# Substitutions in a minibinder against ThiS

The target is the thiamine biosynthesis protein ThiS from Campylobacterota.

Target sequence: MNIIINGVEKQFEKNDSIDKILKILCINSEIMAVSINMNIIKKDMWQTYKLKSGDKIEFLEFVGGG

Starting binder sequence: SMRDKALLLAIEFQKPAREGLKERKVERLAEKLEGQPEEVLRIARNLAKASGSKTGRAFLALVEYVMAKKKGRAKETFEEVLERARRLVQ

Co-folded model of the target and the binder:
């Protein structure tokens, strides 16, 4: 499954959740928000949202926010 | 939602901030912010204030400039706030 993260294509397993992708990327910042195809996905959906190949993920990483 | 709109605008600011805050990109974002309801701008300001990051402080500067400009009370020109934001992300 190919996901576009901040304009860079990366491969993940078919059913990797947003939450798992964040862990795989070793993001040390607290993430304030996740956008998929310019739609905000609330944190309670990060484990269950169904990603598909070609999805564009953006993270809001305002360090110290939140 | 108004919060979602504010979050998306903050996300849109991160790309120019990583690229050195190019004038045309920041100008377009300022125009987009100016077109938002006041509530969206207040939420964006609060999100930026909660951040301790250089990028968050630069975004705060832009949001406050737009809010002041909409009220006819801006104390900085766009060029001045752009220069200040550039220094904040360094």
């Amino acid at each position: 499954m190919n996901i576009i993260i901040n304009g860079v294509e990366k491969q993940f397993e078919k059913n990797d959740s947003i939450d798992k992708i964040l862990k795989i990327l070793c993001i040390n910042s607290e993430i304030m928000a996740v956008s998929i195809n310019m739609n905000i996905i609330k944190k309670d959906m990060w484990q269950t949202y169904k990603l598909k190949s070609g999805d564009k993920i953006e993270f809001l990483e305002f360090v110290g926010g939140g | 939602s108004m919060r979602d709109k504010a979050l998306l605008l903050a996300i849109e600011f991160q790309k120019p901030a990583r690229e050195g805050l190019k004038e045309r990109k920041v100008e377009r974002l300022a125009e987009k912010l100016e077109g938002q309801p006041e509530e969206v701008l207040r939420i964006a300001r609060n999100l930026a204030k909660a951040s301790g990051s250089k990028t968050g402080r630069a975004f705060l500067a832009l949001v406050e400039y737009v809010m002041a400009k909409k009220k006819g009370r801006a104390k900085e020109t766009f060029e001045e706030v752009l220069e200040r934001a550039r220094r904040l992300v360094q």

All structures and outcomes here are computed predictions, and none has been tested experimentally.

## 1. D4M

D4M likely makes a poorer binder than the template, meaning the best design so far, which here is the starting sequence. Binder D4 sits in helix 1 against target I40. With methionine there, the complex cannot be modelled reliably, so there are no new contacts to compare. The aspartate's charge or small size may matter, and D4 stays.

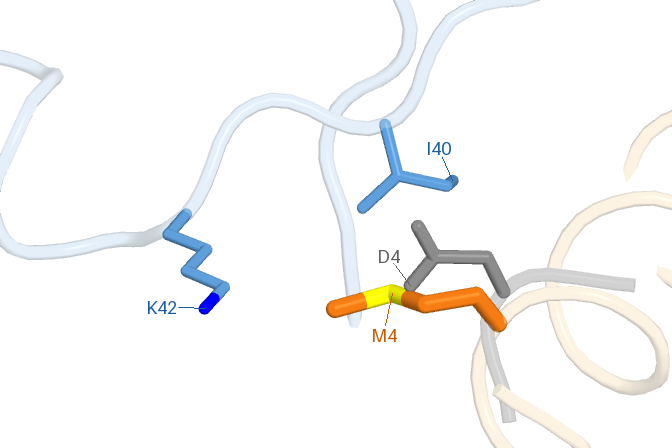
D4M near target I40 and K42, with the old side chain in gray, the new one in orange and target residues in blue. These views use one predicted model apiece and draw its polar contacts as dashes; the text counts only contacts that most of the models share.

## 2. S51Y

With S51Y on the binder, predicted binding is about level with the template. Binder S51, in helix 3, rests against target F62. Tyrosine keeps that contact and reaches target M32, which binder L7 now touches too. The extra hydrophobic contact brings no clear benefit, so the substitution is not kept.

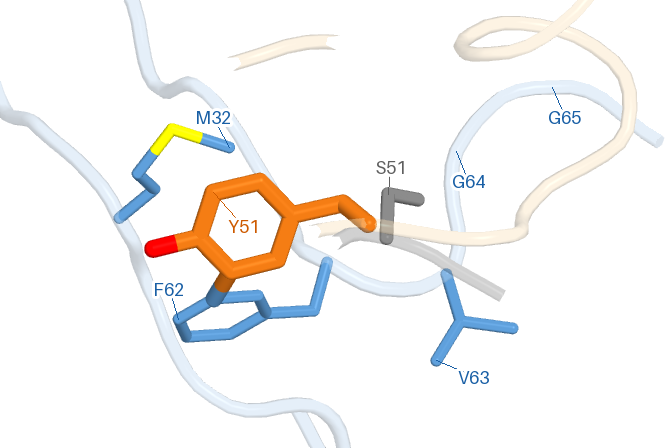
S51Y with target M32, F62, V63, G64 and G65.

## 3. A10F and A48M

Swapped into the template together, A10F and A48M leave predicted binding about the same. Binder A10, in helix 1, touches target L60 and F62, whereas F10 touches only L60. In helix 3, A48 grazes target F62, and M48 has no lasting partner.

Binder I11 gains contact with target M38, binder R18 meets target N6, and binder Q14 trades a hydrogen bond to the target E61 backbone for one to E58. Binder S51 and F59 both lose target F62. These gains and losses may cancel, and neither substitution is carried forward.

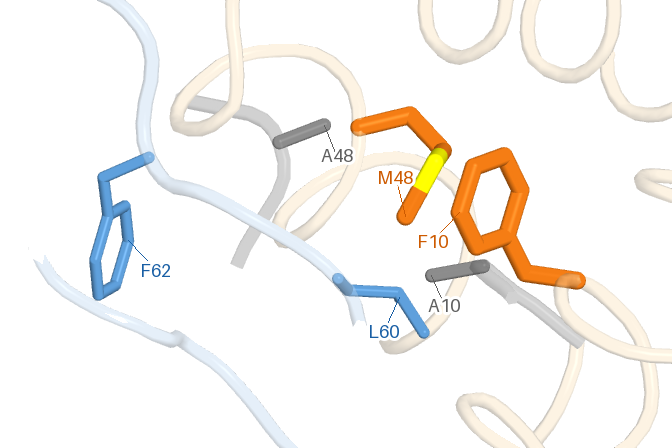
A10F and A48M with target L60 and F62.

## 4. A50T

The A50T mutant is likely on par with the template. Binder A50, in helix 3, has no consistent contact with the target, and threonine only brushes target M32. So light a touch probably buries too little surface to matter. The template is unchanged.

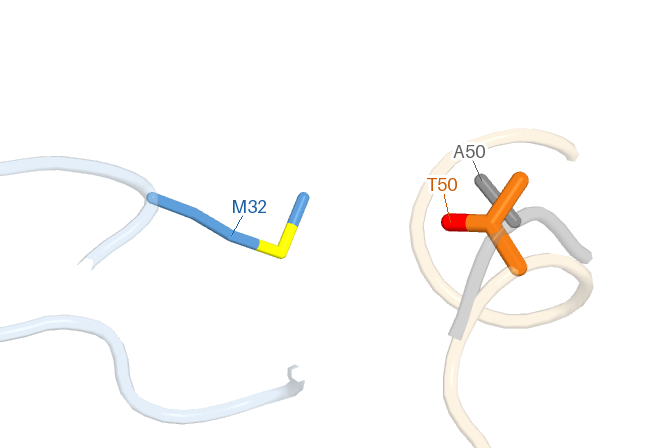
A50T beside target M32.

## 5. A10F

With A10F alone, predicted binding rises sharply over the template. The helix 1 alanine touches target L60 and F62, while the phenylalanine lies against M32 and L60, and the binder shifts its position. Binder L7 gains target M32, binder I11 gains target M38, and binder Q14 forms a hydrogen bond to target E58. In exchange, Q14 loses target L60 and the E61 backbone, and binder S51 leaves target F62.

The aromatic ring plausibly fills a hydrophobic patch that alanine cannot, seating helix 1 better. Since mutant 3 differs only by A48M, that methionine appears to cancel the benefit. The A10F mutant becomes the template.

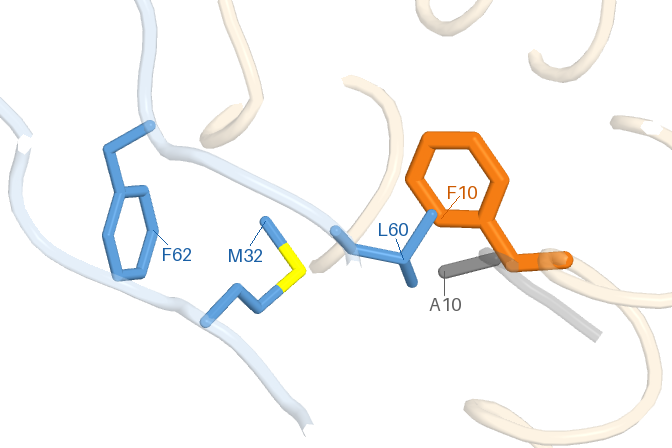
A10F with target M32, L60 and F62.

## 6. L8M and S51I

Introduced together, L8M and S51I are predicted to impair binding severely. In the template, binder L8 in helix 1 nestles against target M38 and I40, and binder S51 shares a backbone-to-backbone hydrogen bond with target V63. The mutant has no dependable placement on the target. Methionine may fit less well than leucine, or the branched isoleucine may disturb the backbone pairing, but the effects cannot be separated. Both are dropped.

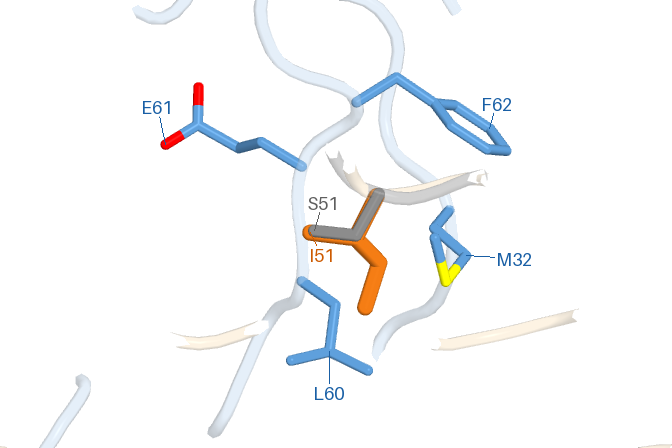
S51I, with the mutant overlaid on the template's pose, near target M32, L60, E61 and F62.

## 7. A50K

A50K likely gives a binder about as good as the template. In the shifted arrangement, binder A50 lies against target F62, which lysine only skims. As with threonine earlier, the exchange matters little, suggesting a tolerant spot at the rim of the interface. A50 stays.

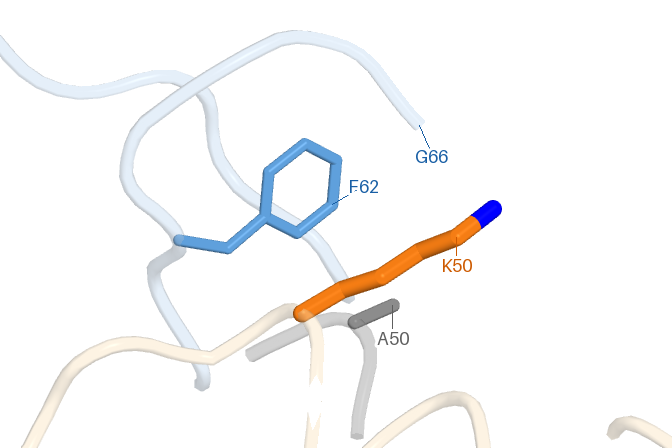
A50K with target F62 and G66.

## 8. R18N

With R18N on the binder, predicted binding falls far below the template. Binder R18, in helix 1, leans on target N6, hydrogen bonds to its backbone and forms a salt bridge with target E58. Asparagine keeps none of this. Binder I11 and E12 also lose target M38, and binder Q14 gives up its bond to target E58 while gaining contact with L60.

The short, neutral asparagine probably lacks both the reach and the charge to anchor this end of the helix. R18 is retained.

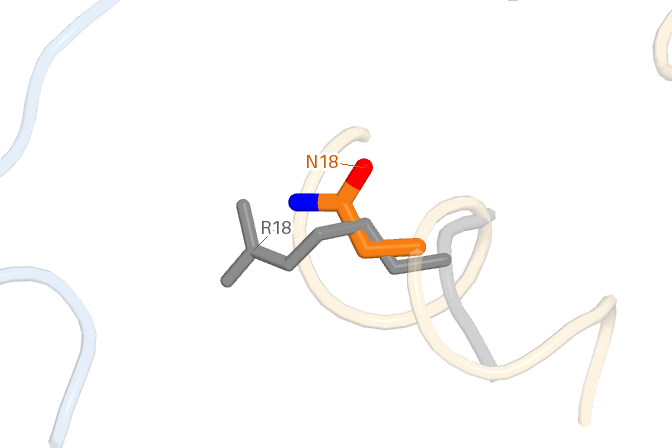
R18N, with the previous binder overlaid on the new pose and no target residue close enough to draw.

## 9. K5E and F10A

Swapped into the template, K5E and F10A greatly weaken predicted binding. Binder position 5, in helix 1, makes no regular target contact as either residue. Position 10 goes back from target M32 and L60 to L60 and F62, and the binder shifts again. Binder L7 loses target M32 and binder I11 loses target M38. Binder Q14 exchanges its bond to target E58 for one to the E61 backbone and touches L60 and F62.

This largely reverses the changes in mutant 5, which points to loss of the ring, although this pair alone cannot clear K5E. The template stands.

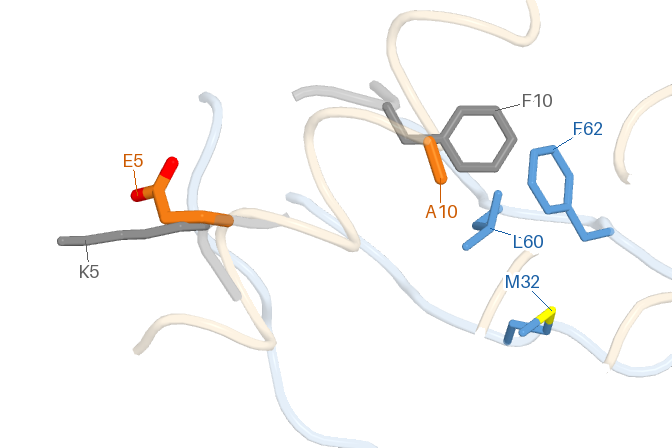
F10A and K5E with target M32, L60 and F62.

## 10. D4W

D4W likely makes a much poorer binder than the template. The contact between binder D4 and target I40 might seem to invite a hydrophobic residue, but tryptophan, like methionine, yields no trustworthy model of the complex. Both add bulk and remove a negative charge near target K42, and either change could be responsible. D4 stays.

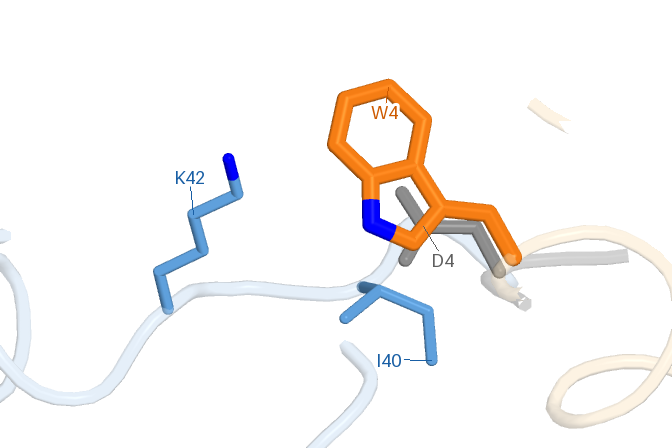
D4W, with the mutant overlaid on the template's pose, near target I40 and K42.

## 11. K5E

With K5E alone, predicted binding goes up relative to the template. Neither lysine nor glutamate at this helix 1 position holds a target contact, so the contacts do not explain the gain. An effect on overall charge or on the helix itself is possible. The result also supports F10A as the damaging half of mutant 9. K5E joins A10F in the template.

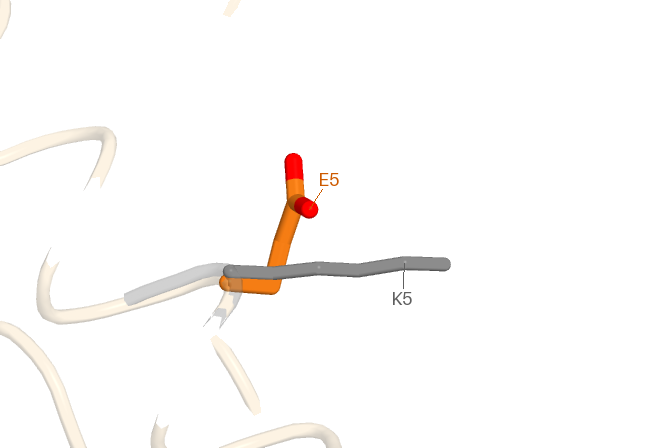
K5E, with no target residue close enough to draw.

## 12. R3Y

Placed in the template, R3Y is expected to impair binding. Binder R3, near the start of helix 1, makes glancing contact with target M32. Tyrosine finds no stable partner, though binder Q14 gains target L60. These small changes do not clearly account for the decline, and R3 is kept.

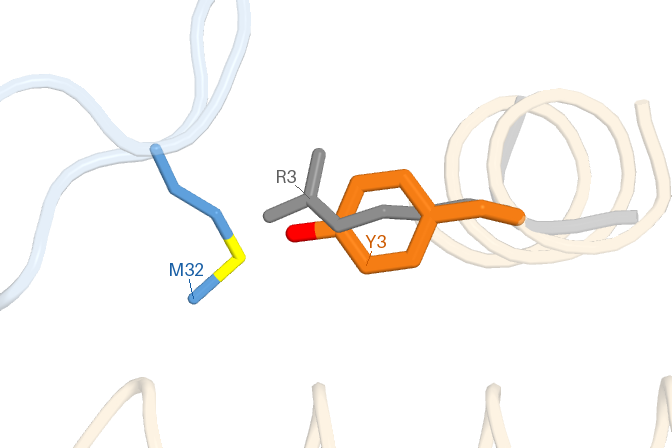
R3Y near target M32.

## 13. L7E

The L7E mutant is likely a poorer binder than the template. Binder L7, in helix 1, fits among target M32, A33 and I40, and glutamate retains only A33. Binder F10 also loses target M32, and binder Q14 loses its hydrogen bond to the target F59 backbone while picking up L60. A carboxylate is costly to bury on a nonpolar surface, which probably loosens the neighbouring contacts as well. L7 stays.

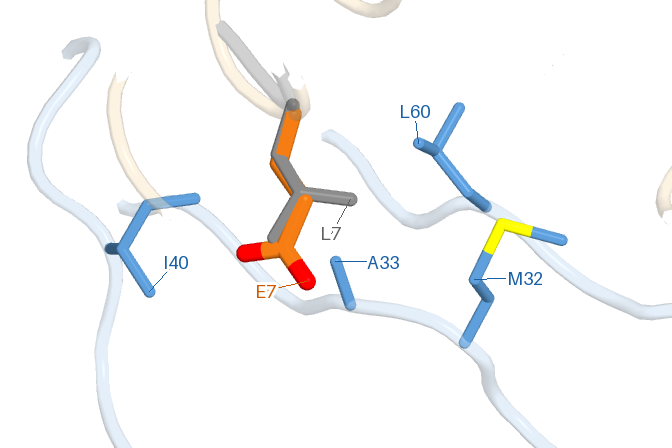
L7E with target M32, A33, I40 and L60.

## 14. L8P

With L8P on the binder, predicted binding drops steeply against the template. The leucine covers target M38 and I40, while the proline mutant has no reliable bound arrangement. Proline lacks the amide hydrogen that a helix needs, so it may distort helix 1 as well as removing a hydrophobic contact. It is not kept.

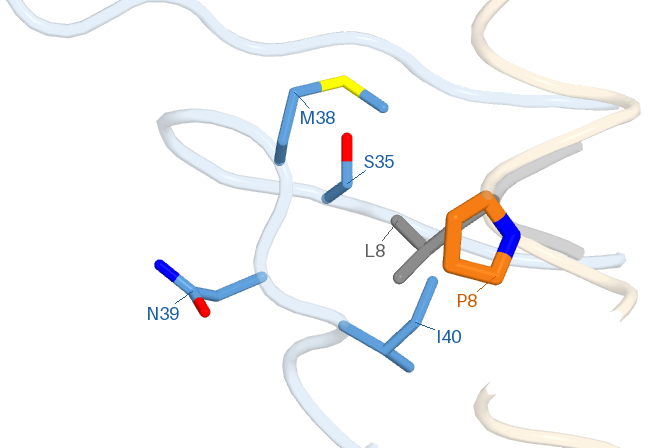
L8P, with the mutant overlaid on the template's pose, near target S35, M38, N39 and I40.

## 15. Q14R and K15I

Swapped in together, Q14R and K15I boost predicted binding. Binder Q14, in helix 1, hydrogen bonds to target E58 and the target F59 backbone. Arginine keeps the backbone bond, forms a salt bridge with E58, hydrogen bonds to target N6 and lies along target L60. Binder K15 has no persistent contact, and I15 only grazes E58. Binder I11 loses target L60.

The richer contacts suggest that arginine drives the gain, with its charged tip suiting E58 and its long stem suiting L60, but neither substitution is tested alone. Both enter the template.

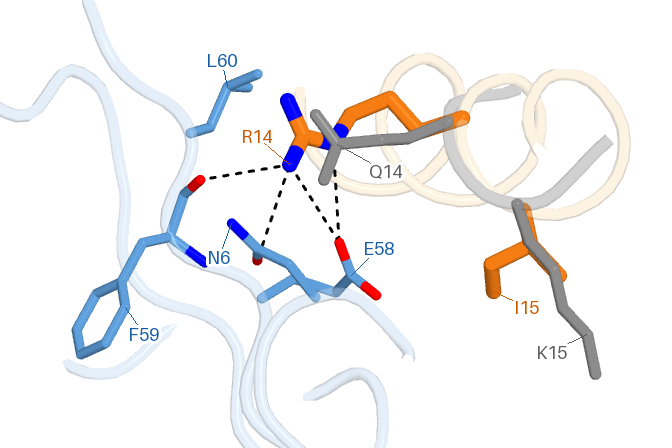
Q14R and K15I with target N6, E58, F59 and L60.

## 16. E27Y

E27Y likely makes a far poorer binder than the template. Binder E27 lies in helix 2 without any regular target contact, yet the tyrosine mutant cannot be placed on the target with confidence. Interface contacts offer no explanation, although an effect on the binder's own fold is conceivable. E27 stays.

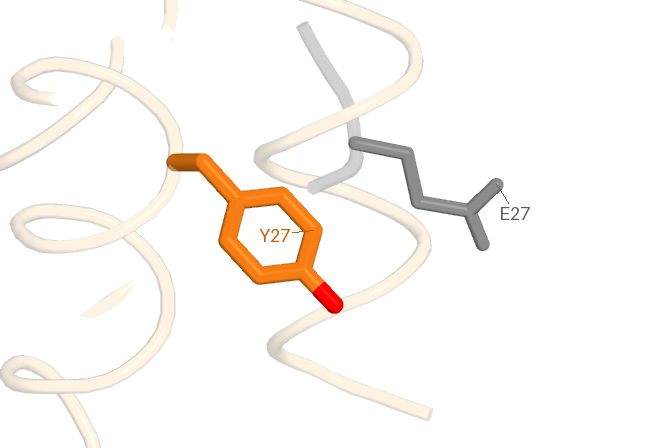
E27Y, with the mutant overlaid on the template's pose and no target residue close enough to draw.

## The resulting design and what ThiS wants

The best design overall is mutant 15, which carries K5E, A10F, Q14R and K15I. It is predicted to bind far better than the starting design, and its interface is modelled with confidence.

Final binder sequence: SMRDEALLLFIEFRIPAREGLKERKVERLAEKLEGQPEEVLRIARNLAKASGSKTGRAFLALVEYVMAKKKGRAKETFEEVLERARRLVQ

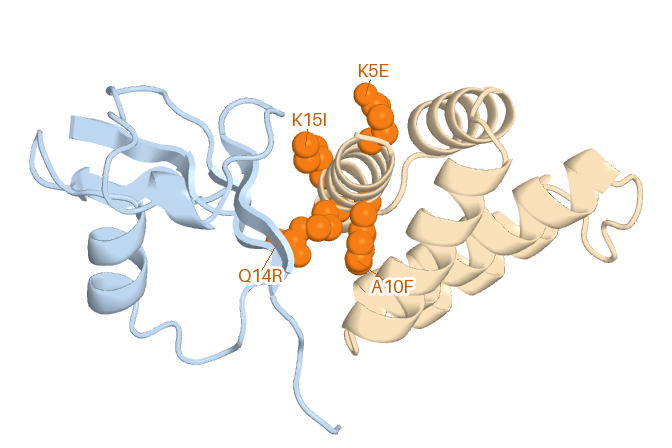
The whole final complex, with the target in pale blue, the binder in pale orange and side chains that differ from the start as orange spheres.

The predictions favor a binder whose helix 1 lays a hydrophobic face across the target's strands and the adjoining loop. Binder L7 covers target M32, A33 and I40, binder L8 covers target M38 and I40, and binder I11 and E12 add contact with M38. Phenylalanine at binder position 10, against target L60, gives the largest predicted gain.

They also favor complementary charges at both ends of that face. Binder D4, small and acidic, touches target I40 and forms a salt bridge with target K42 in the final model. At the other end, the long, positive side chains of binder R14 and R18 both reach target E58 and N6. Helix 3 and the following loop add support at target M32, F62 and V63, but larger residues at binder positions 48, 50 and 51 bring no predicted improvement.

The predictions argue against bulky hydrophobic residues at binder position 4, a negative charge at 7, proline at 8, alanine at 10 and a short neutral side chain at 18. Positions with little or no target contact also need care, since the predictions prefer glutamate to lysine at 5 and disfavor tyrosine at both 3 and 27.